# Reading a nanobody interface, one change at a time

The target is a tetratricopeptide repeat protein from Reichenbachiella, and the sequence shown may be one domain of it. The binder is a nanobody. Every structure and every binding effect described here is computed, not measured.

Target: MEKGSVTKFDKIEDLSIDSADFPDDLVTENLASILEEQENYEKAISMYDKLILKNPEKKTYFASQIEKLKKLI

Starting design: QVQLQESGGGLVQAGGSLRLSCAASGSSLTGYNVGWYRQAPGKQRELVAVINGGSTYYADSVKGRFTISRDNAKNTVYLQMDSLRPEDTAVYYCNADSTERPGLNYWGQGTQVTVSS

Structure prediction before any mutation:
């Protein structure tokens, strides 16, 4: 499976990820907090999911934030 | 320490354009998630656009009208605002948010944008 080698003919996974979410290098705790302040809970949850991958040492904290936010949707 | 200075705000008629600048000093913006946020009177601060490297994200309310860009040589981030509407009226703030040091971020003082109908 080639990475970034074919526009529009890449497998669906790559296209779906890029078009649906924040790029990974934009993900921060500060931005997640701001999205929550805006009541944009779905995007805040998505950001916390990515934060778990980037900083697994804080997984318990991020997971608790996700659980809290899911109750607000 | 990063110091941020916004400029380019002002009064413009609906349908017009403005270009905001966020000039950084004290440190390079490399490694920072740099974004524009806005706050209208009586409303919560909202994300407008953010850039890091070649990656960008825009709020749905500004997609297709606003463009965020970066000039590394000038250590400056821009927000080109086209097809402005009265609801874009707000104070616009620049923020530099470290992707590597959680909690480390810097705000500018803001620049007023007023769009008259």
């Amino acid at each position: 499976m080639e990475k970034g080698s074919v526009t529009k003919f890449d497998k669906i996974e790559d296209l779906s990820i890029d078009s649906a979410d924040f790029p990974d290098d934009l993900v921060t705790e500060n931005l997640a907090s701001i999205l929550e302040e805006q009541e944009n809970y779905e995007k805040a949850i998505s950001m916390y999911d990515k934060l778990i991958l980037k900083n697994p040492e804080k997984k318990t904290y991020f997971a608790s934030q996700i659980e809290k936010l899911k109750k607000l949707i | 320490q990063v110091q941020l200075q916004e400029s380019g705000g002002g009064l413009v008629q609906a349908g017009g354009s403005l270009r905001l600048s966020c000039a950084a000093s004290g440190s390079s913006l490399t490694g920072y998630n740099v974004g524009w946020y806005r706050q209208a009177p009586g409303k919560q601060r909202e994300l407008v656009a953010v850039i890091n490297g070649g990656s960008t994200y825009y709020a749905d309310s500004v997609k297709g009208r606003f463009t965020i860009s970066r000039d590394n040589a000038k250590n400056t981030v821009y927000l080109q605002m086209d097809s402005l509407r009265p609801e874009d009226t707000a104070v616009y703030y620049c923020n530099a948010d470290s992707t590597e040091r959680p909690g480390l971020n810097y705000w500018g003082q803001g620049t007023q944008v007023t769009v008259s109908s």

Residues are numbered sequentially along each chain, so antibody numbering schemes do not apply.

In the model, the nanobody sits across target helices and the loops beside them, roughly from Ala20 to Lys43. Three regions of the binder share the work. In CDR1, the Asn33 side chain hydrogen-bonds to the backbone of target Leu26. In CDR2, Ser55 and Tyr57 reach target Pro23, Leu26, Phe22 and Lys43, while Asn52 holds the backbone of Asp25. In CDR3, Asp97 meets target Thr28 and Asn30. The framework adds Leu47, resting against target Phe22 and Leu31, and Arg45, which forms a salt bridge with target Glu37.

Each candidate below alters the best design so far, and its changes are kept only if predicted binding improves.

## Asp97→Ala

Asp97 lies in CDR3. What happens when its charged side chain is cut back to a single methyl group?

Result: with Asp97→Ala, predicted binding is improved. Asp97 hydrogen-bonds to target Thr28, and alanine gives that up while still resting against Thr28 and Asn30. Nearby, the binder's Asn95 gains a hydrogen bond to Asn30. A small, uncharged side chain probably suits this spot better than a charged one. Ala97 joins the best design so far.

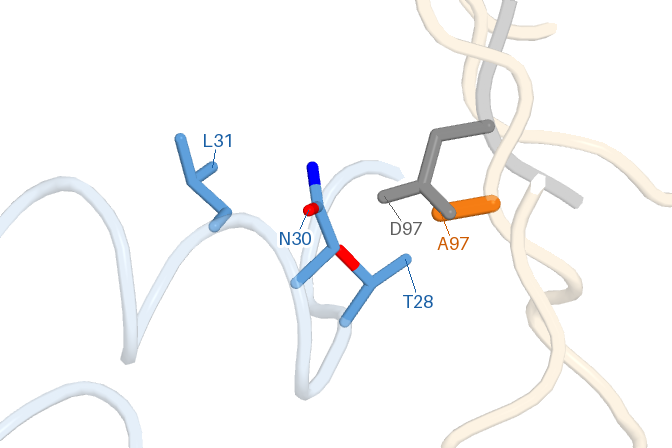
Asp97→Ala, with the old side chain in gray, the new one in orange, and target residues Thr28, Asn30 and Leu31 in blue. Each close-up shows one of several predicted models, with close polar atoms joined by dashes; the text counts only contacts that most of the models share.

## Tyr57→Lys, Asn95→Phe, Ser98→Ala

This candidate makes one change in CDR2, at Tyr57, and two in CDR3. Can a lysine stand in for the tyrosine while the CDR3 loop changes too?

Result: for Tyr57→Lys, Asn95→Phe and Ser98→Ala together, predicted binding is greatly reduced, and the model no longer places the binder with confidence. Before the changes, Tyr57 lies against target Phe22 and hydrogen-bonds to Lys43, and Asn95 hydrogen-bonds to Asn30. Lysine has no aromatic ring to offer Phe22, which may contribute, but the three changes cannot be separated. None is kept.

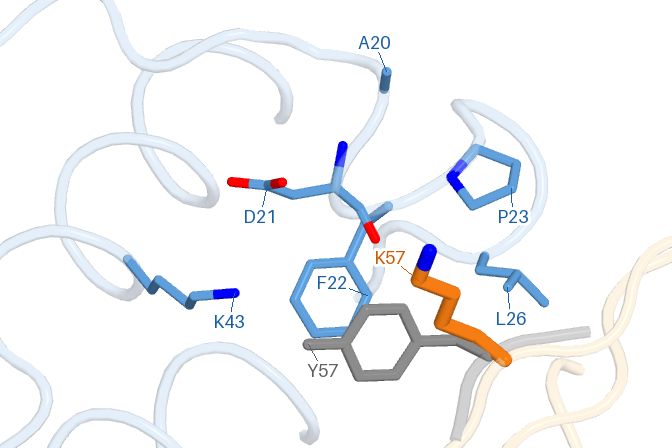
Tyr57→Lys laid onto the earlier design's pose, near target residues Ala20, Asp21, Phe22, Pro23, Leu26 and Lys43.

## Asn33→Asp, Thr56→Arg

Asparagine and aspartate are nearly the same size, but aspartate is negatively charged. Does that matter at CDR1 position 33, when Thr56 in CDR2 also becomes arginine?

Result: the predicted effect of Asn33→Asp with Thr56→Arg is strongly negative, and again no reliable placement emerges. Asn33 had been bonded to the backbone of target Leu26 and resting on Leu26 and Thr28; Thr56 only grazes Pro23 and Leu26. A negative charge here would sit near the target's acidic Asp25, a likely handicap, though the arginine could share the blame. The best design so far keeps Asn33 and Thr56.

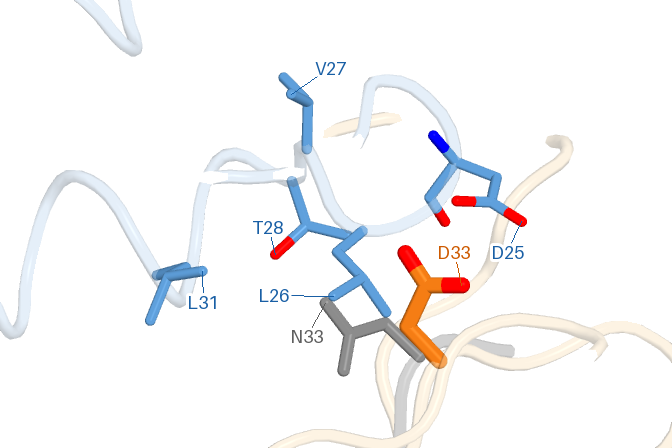
Asn33→Asp laid onto the earlier design's pose, near target residues Asp25, Leu26, Val27, Thr28 and Leu31.

## Ile51→Leu, Thr56→Met, Thr99→Leu

Two of these positions are in CDR2 and one, Thr99, is in CDR3. All three lie at the edge of the contact area. Can such marginal positions shift the prediction?

Result: with Ile51→Leu, Thr56→Met and Thr99→Leu, predicted binding is improved. The new side chains touch the target as lightly as the old ones did: Leu51 at Leu26, Met56 at Pro23 and Leu26, Leu99 at Asp25 and Thr28. Elsewhere, contacts are exchanged. Tyr37 gains Gln38, Gln44 gains Glu39, and the backbone of Ser98 bonds to Asn30, while Arg45 loses its salt bridge with Glu37. This trade does not plainly explain the gain, and no single change can claim it. All three are carried forward.

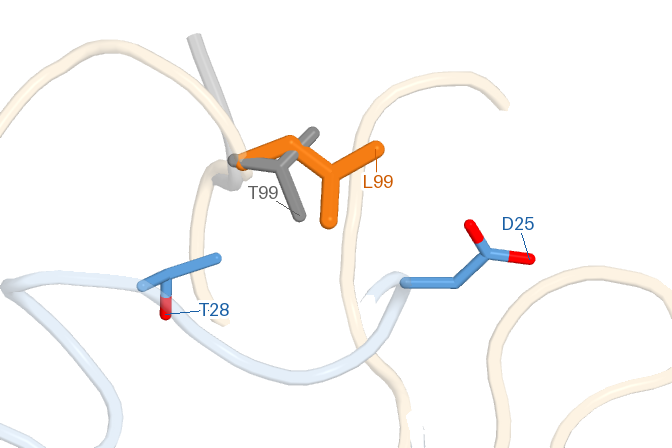
Thr99→Leu, with the old binder laid onto the new pose, near target residues Asp25 and Thr28.

## Leu51→Ile

Leucine and isoleucine have the same atoms in a different arrangement. With Met56 and Leu99 left in place, does it matter which one fills CDR2 position 51?

Result: it matters a great deal, since Leu51→Ile alone leaves predicted binding greatly reduced. Both side chains only skim target Leu26, and the one listed loss is Tyr37's contact with Gln38. Size and greasiness are matched, so side-chain shape is the likely difference, but the contacts do not account for so large an effect. Leu51 stays.

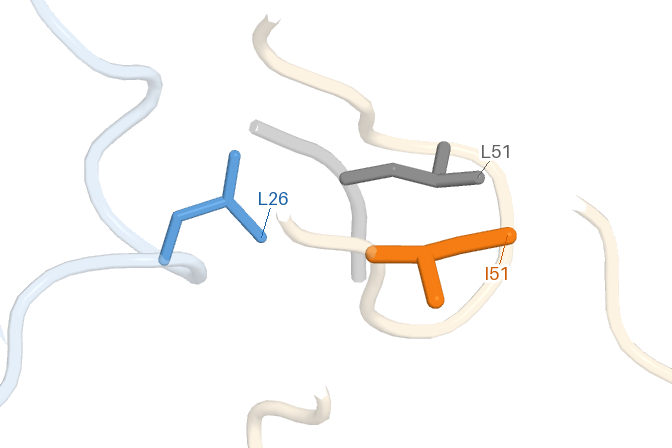
Leu51→Ile, near target residue Leu26.

## Asn33→Ala, Pro102→Val

Here Asn33 returns, this time trimmed to alanine, while Pro102 in CDR3 becomes valine. Can the interface do without the asparagine's polar group?

Result: predicted binding is reduced by Asn33→Ala and Pro102→Val, and the binder settles in a different pose. Alanine's side chain cannot form the hydrogen bond to the backbone of Leu26, a plausible part of the loss; it rests against target Leu31 instead. Residue 102 moves from Glu29 to Ser46, Met47 and Lys50. The share of each change is unknown, and neither is adopted.

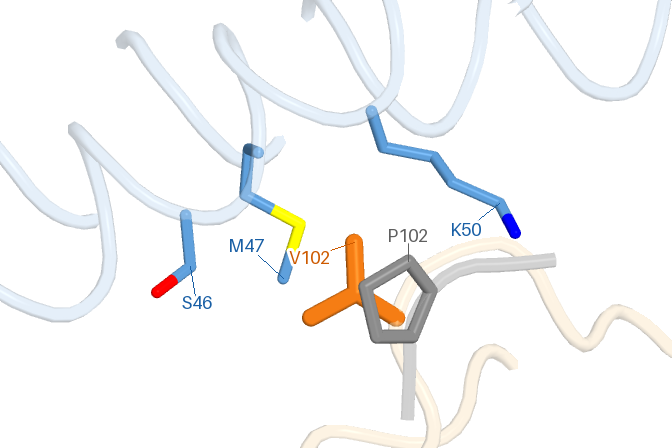
Pro102→Val, with the old binder laid onto the new pose, near target residues Ser46, Met47 and Lys50.

## Tyr57→Phe, Ser98→Glu

Phenylalanine keeps tyrosine's ring but drops its hydroxyl. Is the ring enough at position 57, with a glutamate placed at CDR3 position 98?

Result: the predicted effect of Tyr57→Phe with Ser98→Glu is strongly negative. Phe57 still covers target Asp21, Phe22 and Lys43 but loses the hydrogen bond to Lys43, as it must without a hydroxyl. Glu98 keeps the backbone hydrogen bond to Asn30, and a few contacts even appear elsewhere, such as Val50 against Leu31. The missing hydroxyl may matter, but glutamate is not ruled out as the cause. The best design so far is unaltered.

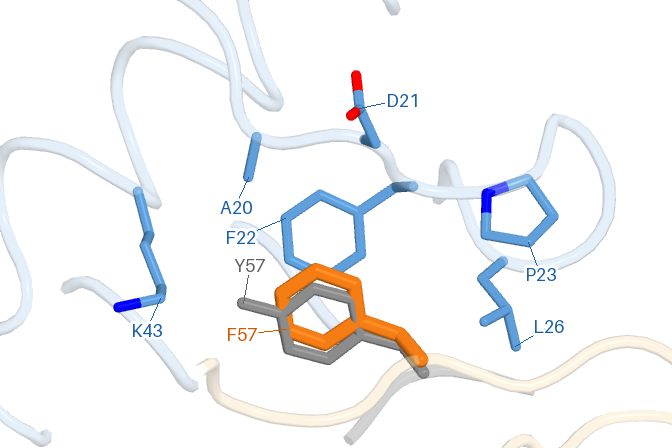
Tyr57→Phe, near target residues Ala20, Asp21, Phe22, Pro23, Leu26 and Lys43.

## Met56→Asp, Ala97→Tyr

Ala97 is now a small residue in CDR3. Is there room for a large aromatic one, while Met56 in CDR2 becomes aspartate?

Result: with Met56→Asp and Ala97→Tyr, predicted binding is greatly reduced and the placement becomes uncertain. Ala97 had brushed target Asn30 and Ile34, and Met56 had skimmed Pro23 and Leu26. Tyrosine's bulk may be hard to fit at 97, but the charge at 56 is an equally open explanation. Both changes are dropped.

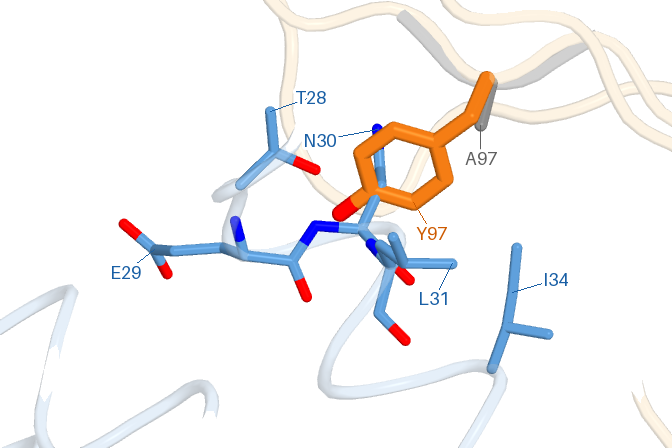
Ala97→Tyr laid onto the earlier design's pose, near target residues Thr28, Glu29, Asn30, Leu31 and Ile34.

## Arg101→Gln, Gly103→Ile

Both positions are in CDR3, and one is a glycine, with no side chain at all. Can the loop accept new side chains at both?

Result: it seems not, as Arg101→Gln and Gly103→Ile leave predicted binding greatly reduced. Residues 101 and 103 each hydrogen-bond through their backbones to target Asn30, and both bonds vanish, along with the one from Ser98. Arg45 regains its salt bridge with Glu37, without rescuing the prediction. Isoleucine's bulk in place of glycine may disturb the loop, although the glutamine came with it. Arg101 and Gly103 remain.

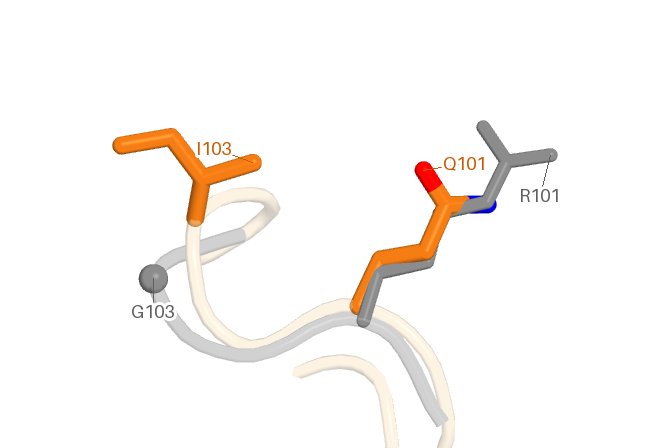
Arg101→Gln and Gly103→Ile, with the old binder laid onto the new pose and no target residue close enough to be drawn.

## Leu51→Gln

Position 51 comes up again, now with a polar side chain of similar length. Does it tolerate glutamine?

Result: predicted binding is reduced by Leu51→Gln, though less severely than by isoleucine. Gln51 grazes target Leu26 just as leucine did, and Asn52 even gains contact with Asp25. Polarity alone cannot be the rule, because greasy isoleucine fares worse, and the contacts leave the result unexplained. Leucine holds its place.

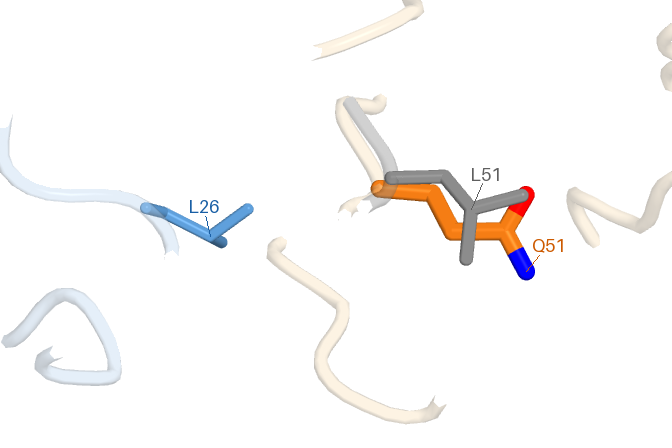
Leu51→Gln, near target residue Leu26.

## Asn52→Phe, Tyr57→Asp

These CDR2 changes swap a polar residue for an aromatic one, and an aromatic residue for an acidic one. Can the loop absorb both?

Result: the predicted effect of Asn52→Phe with Tyr57→Asp is strongly negative, with no dependable pose. The Asn52 side chain had hydrogen-bonded to the backbone of target Asp25, and phenylalanine's cannot. Tyr57 had covered Asp21, Phe22 and Lys43. Either loss could hurt, and the pair cannot be untangled. The best design so far retains Asn52 and Tyr57.

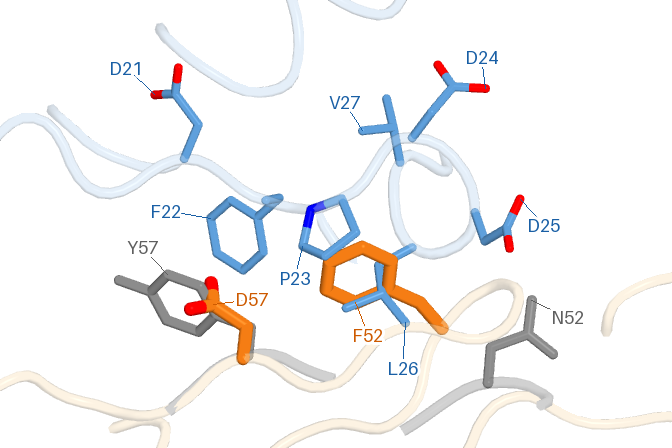
Tyr57→Asp and Asn52→Phe laid onto the earlier design's pose, near target residues Asp21, Phe22, Pro23, Asp24, Asp25, Leu26 and Val27.

## Gly53→Asp, Ser98→Asp

This candidate adds two negative charges, one in CDR2 and one in CDR3. Will a target surface with several acidic residues accept them?

Result: predicted binding is improved with Gly53→Asp and Ser98→Asp. Asp53 has no steady contact with the target, and Asp98 keeps the backbone hydrogen bond to Asn30 that Ser98 made. Asn52 and Ser55 both gain contact with target Leu26, which may help, but the contacts do not show which aspartate matters. Both enter the best design so far.

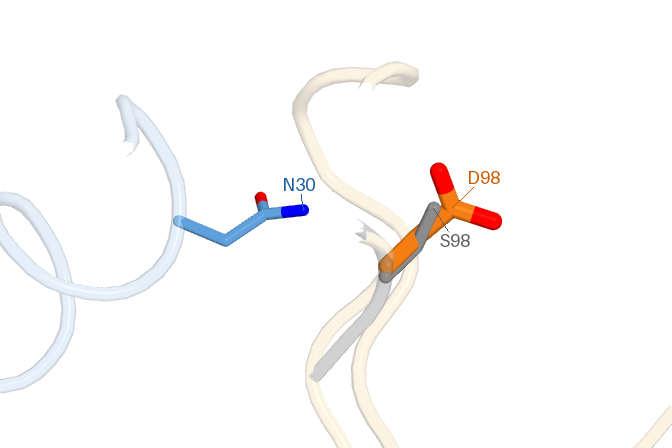
Ser98→Asp, near target residue Asn30.

## Ser55→Glu, Tyr57→Phe

Ser55 is a small residue in CDR2. What follows if it becomes a longer, charged glutamate while Tyr57 becomes phenylalanine?

Result: with Ser55→Glu and Tyr57→Phe, predicted binding is greatly reduced and the pose changes. Ser55 had nestled against target Pro23 and Leu26 and hydrogen-bonded to Asp25; Glu55 bonds to Gln38 instead. Phe57 leaves Phe22 for Ile34, Glu37 and Gln38. Glutamate would probably be repelled by Asp25, but the role of Phe57 is not isolated. Neither change is retained.

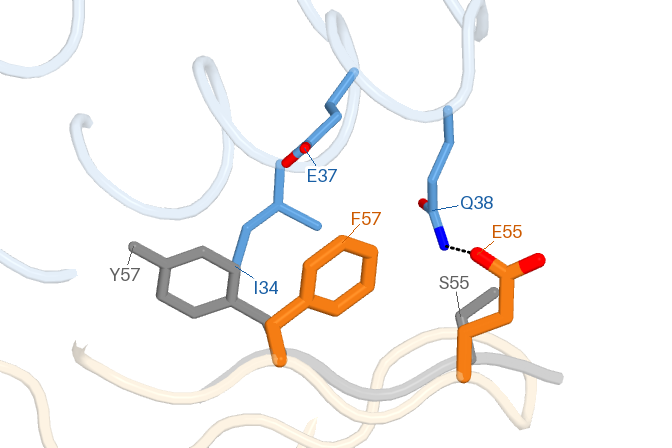
Tyr57→Phe and Ser55→Glu, with the old binder laid onto the new pose, near target residues Ile34, Glu37 and Gln38.

## Ser55→Gln, Pro102→Ala

Glutamine is long like glutamate but uncharged. Does removing the charge make a longer side chain acceptable at 55, with Pro102 cut to alanine?

Result: the predicted effect of Ser55→Gln with Pro102→Ala is strongly negative, and the model loses its confident placement. Glutamine may be too large for the spot where serine meets Pro23, Leu26 and Asp25. Pro102's contact with target Glu29 is also at stake, so the cause stays open. Serine and proline are kept.

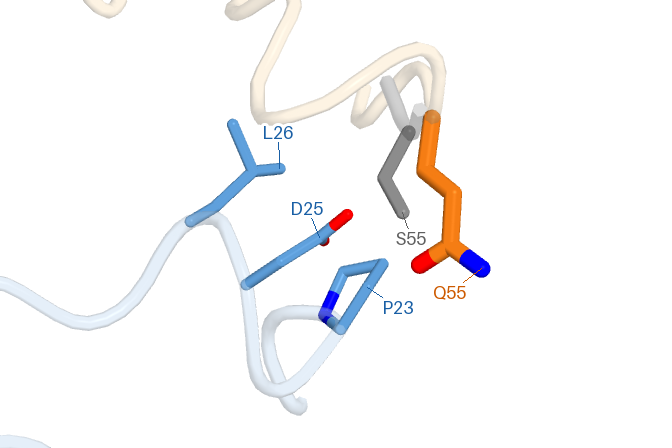
Ser55→Gln laid onto the earlier design's pose, near target residues Pro23, Asp25 and Leu26.

## Tyr57→Ser

Now Tyr57 changes alone. Can a small side chain that still has a hydroxyl replace it?

Result: Tyr57→Ser by itself leaves predicted binding greatly reduced, with no trustworthy pose. Tyr57 lies against target Phe22, and serine has no aromatic ring to do the same, which is the likely reason. No other change clouds this result. Tyr57 stays.

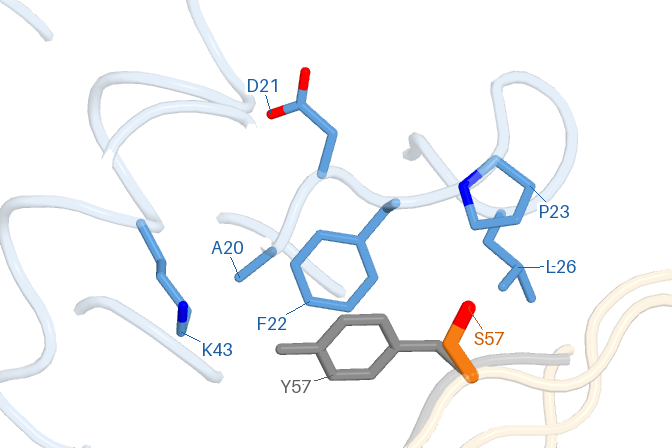
Tyr57→Ser laid onto the earlier design's pose, near target residues Ala20, Asp21, Phe22, Pro23, Leu26 and Lys43.

## Gly54→Glu, Ser55→Ala, Asn95→Arg

Alanine is even smaller than serine. Is small size enough at 55, when Gly54 becomes glutamate and Asn95 in CDR3 becomes arginine?

Result: for Gly54→Glu, Ser55→Ala and Asn95→Arg, predicted binding is greatly reduced, and the pose is again unreliable. Alanine lacks the hydroxyl that serine uses to bond with target Asp25, a possible cause. Gly54 and Asn95 had only light contacts, with Asp25 and Ile34, but their new charged side chains may matter too. All three changes are rejected.

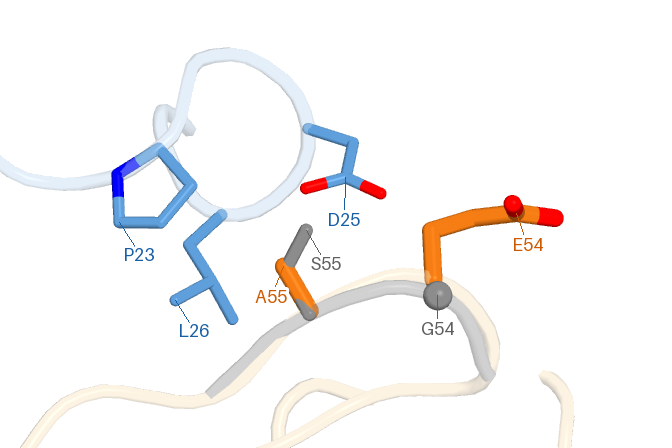
Ser55→Ala and Gly54→Glu laid onto the earlier design's pose, near target residues Pro23, Asp25 and Leu26.

## The final design

The overall best is the candidate that added Asp53 and Asp98. It also carries Leu51, Met56, Ala97 and Leu99, and its predicted binding is far better than the starting design's.

Final design: QVQLQESGGGLVQAGGSLRLSCAASGSSLTGYNVGWYRQAPGKQRELVAVLNDGSMYYADSVKGRFTISRDNAKNTVYLQMDSLRPEDTAVYYCNAADLERPGLNYWGQGTQVTVSS

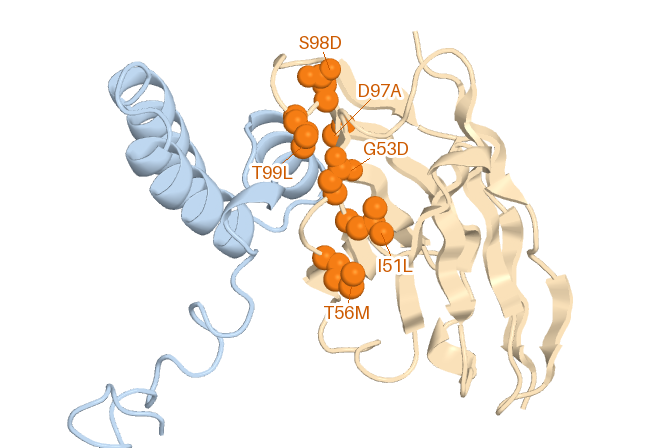
The whole final complex, with the target in pale blue, the binder in pale orange, and the side chains that differ from the start as orange spheres.

## What this target wants from a binder

The predictions favor an aromatic side chain at 57 to cover target Phe22. Serine alone fails there, and tyrosine is the safest choice, since phenylalanine was tried only alongside other changes. At 51 they favor leucine specifically: isoleucine and glutamine each do worse alone, for reasons the contacts do not reveal.

At 55, a small side chain with a hydroxyl fits between target Pro23, Leu26 and Asp25. Glutamate, glutamine and alanine all fail, though always in company. Asparagine at 33 and 52 can bond to the target backbone at Leu26 and Asp25, and every candidate that replaces either one does worse, again with other changes present.

In CDR3, alanine at 97 is favored over aspartate, and a bulky residue there is a risk. The loop's backbone bonds to target Asn30 look worth protecting, so keeping Arg101 and Gly103 is prudent. Aspartate at 53 and 98 is favored only as a pair, and Met56 and Leu99 only as part of a group with Leu51.

What to avoid, on these predictions, is losing the ring at 57, altering Leu51, or crowding Ser55. Charge needs judging position by position, because added aspartates accompany both gains and losses.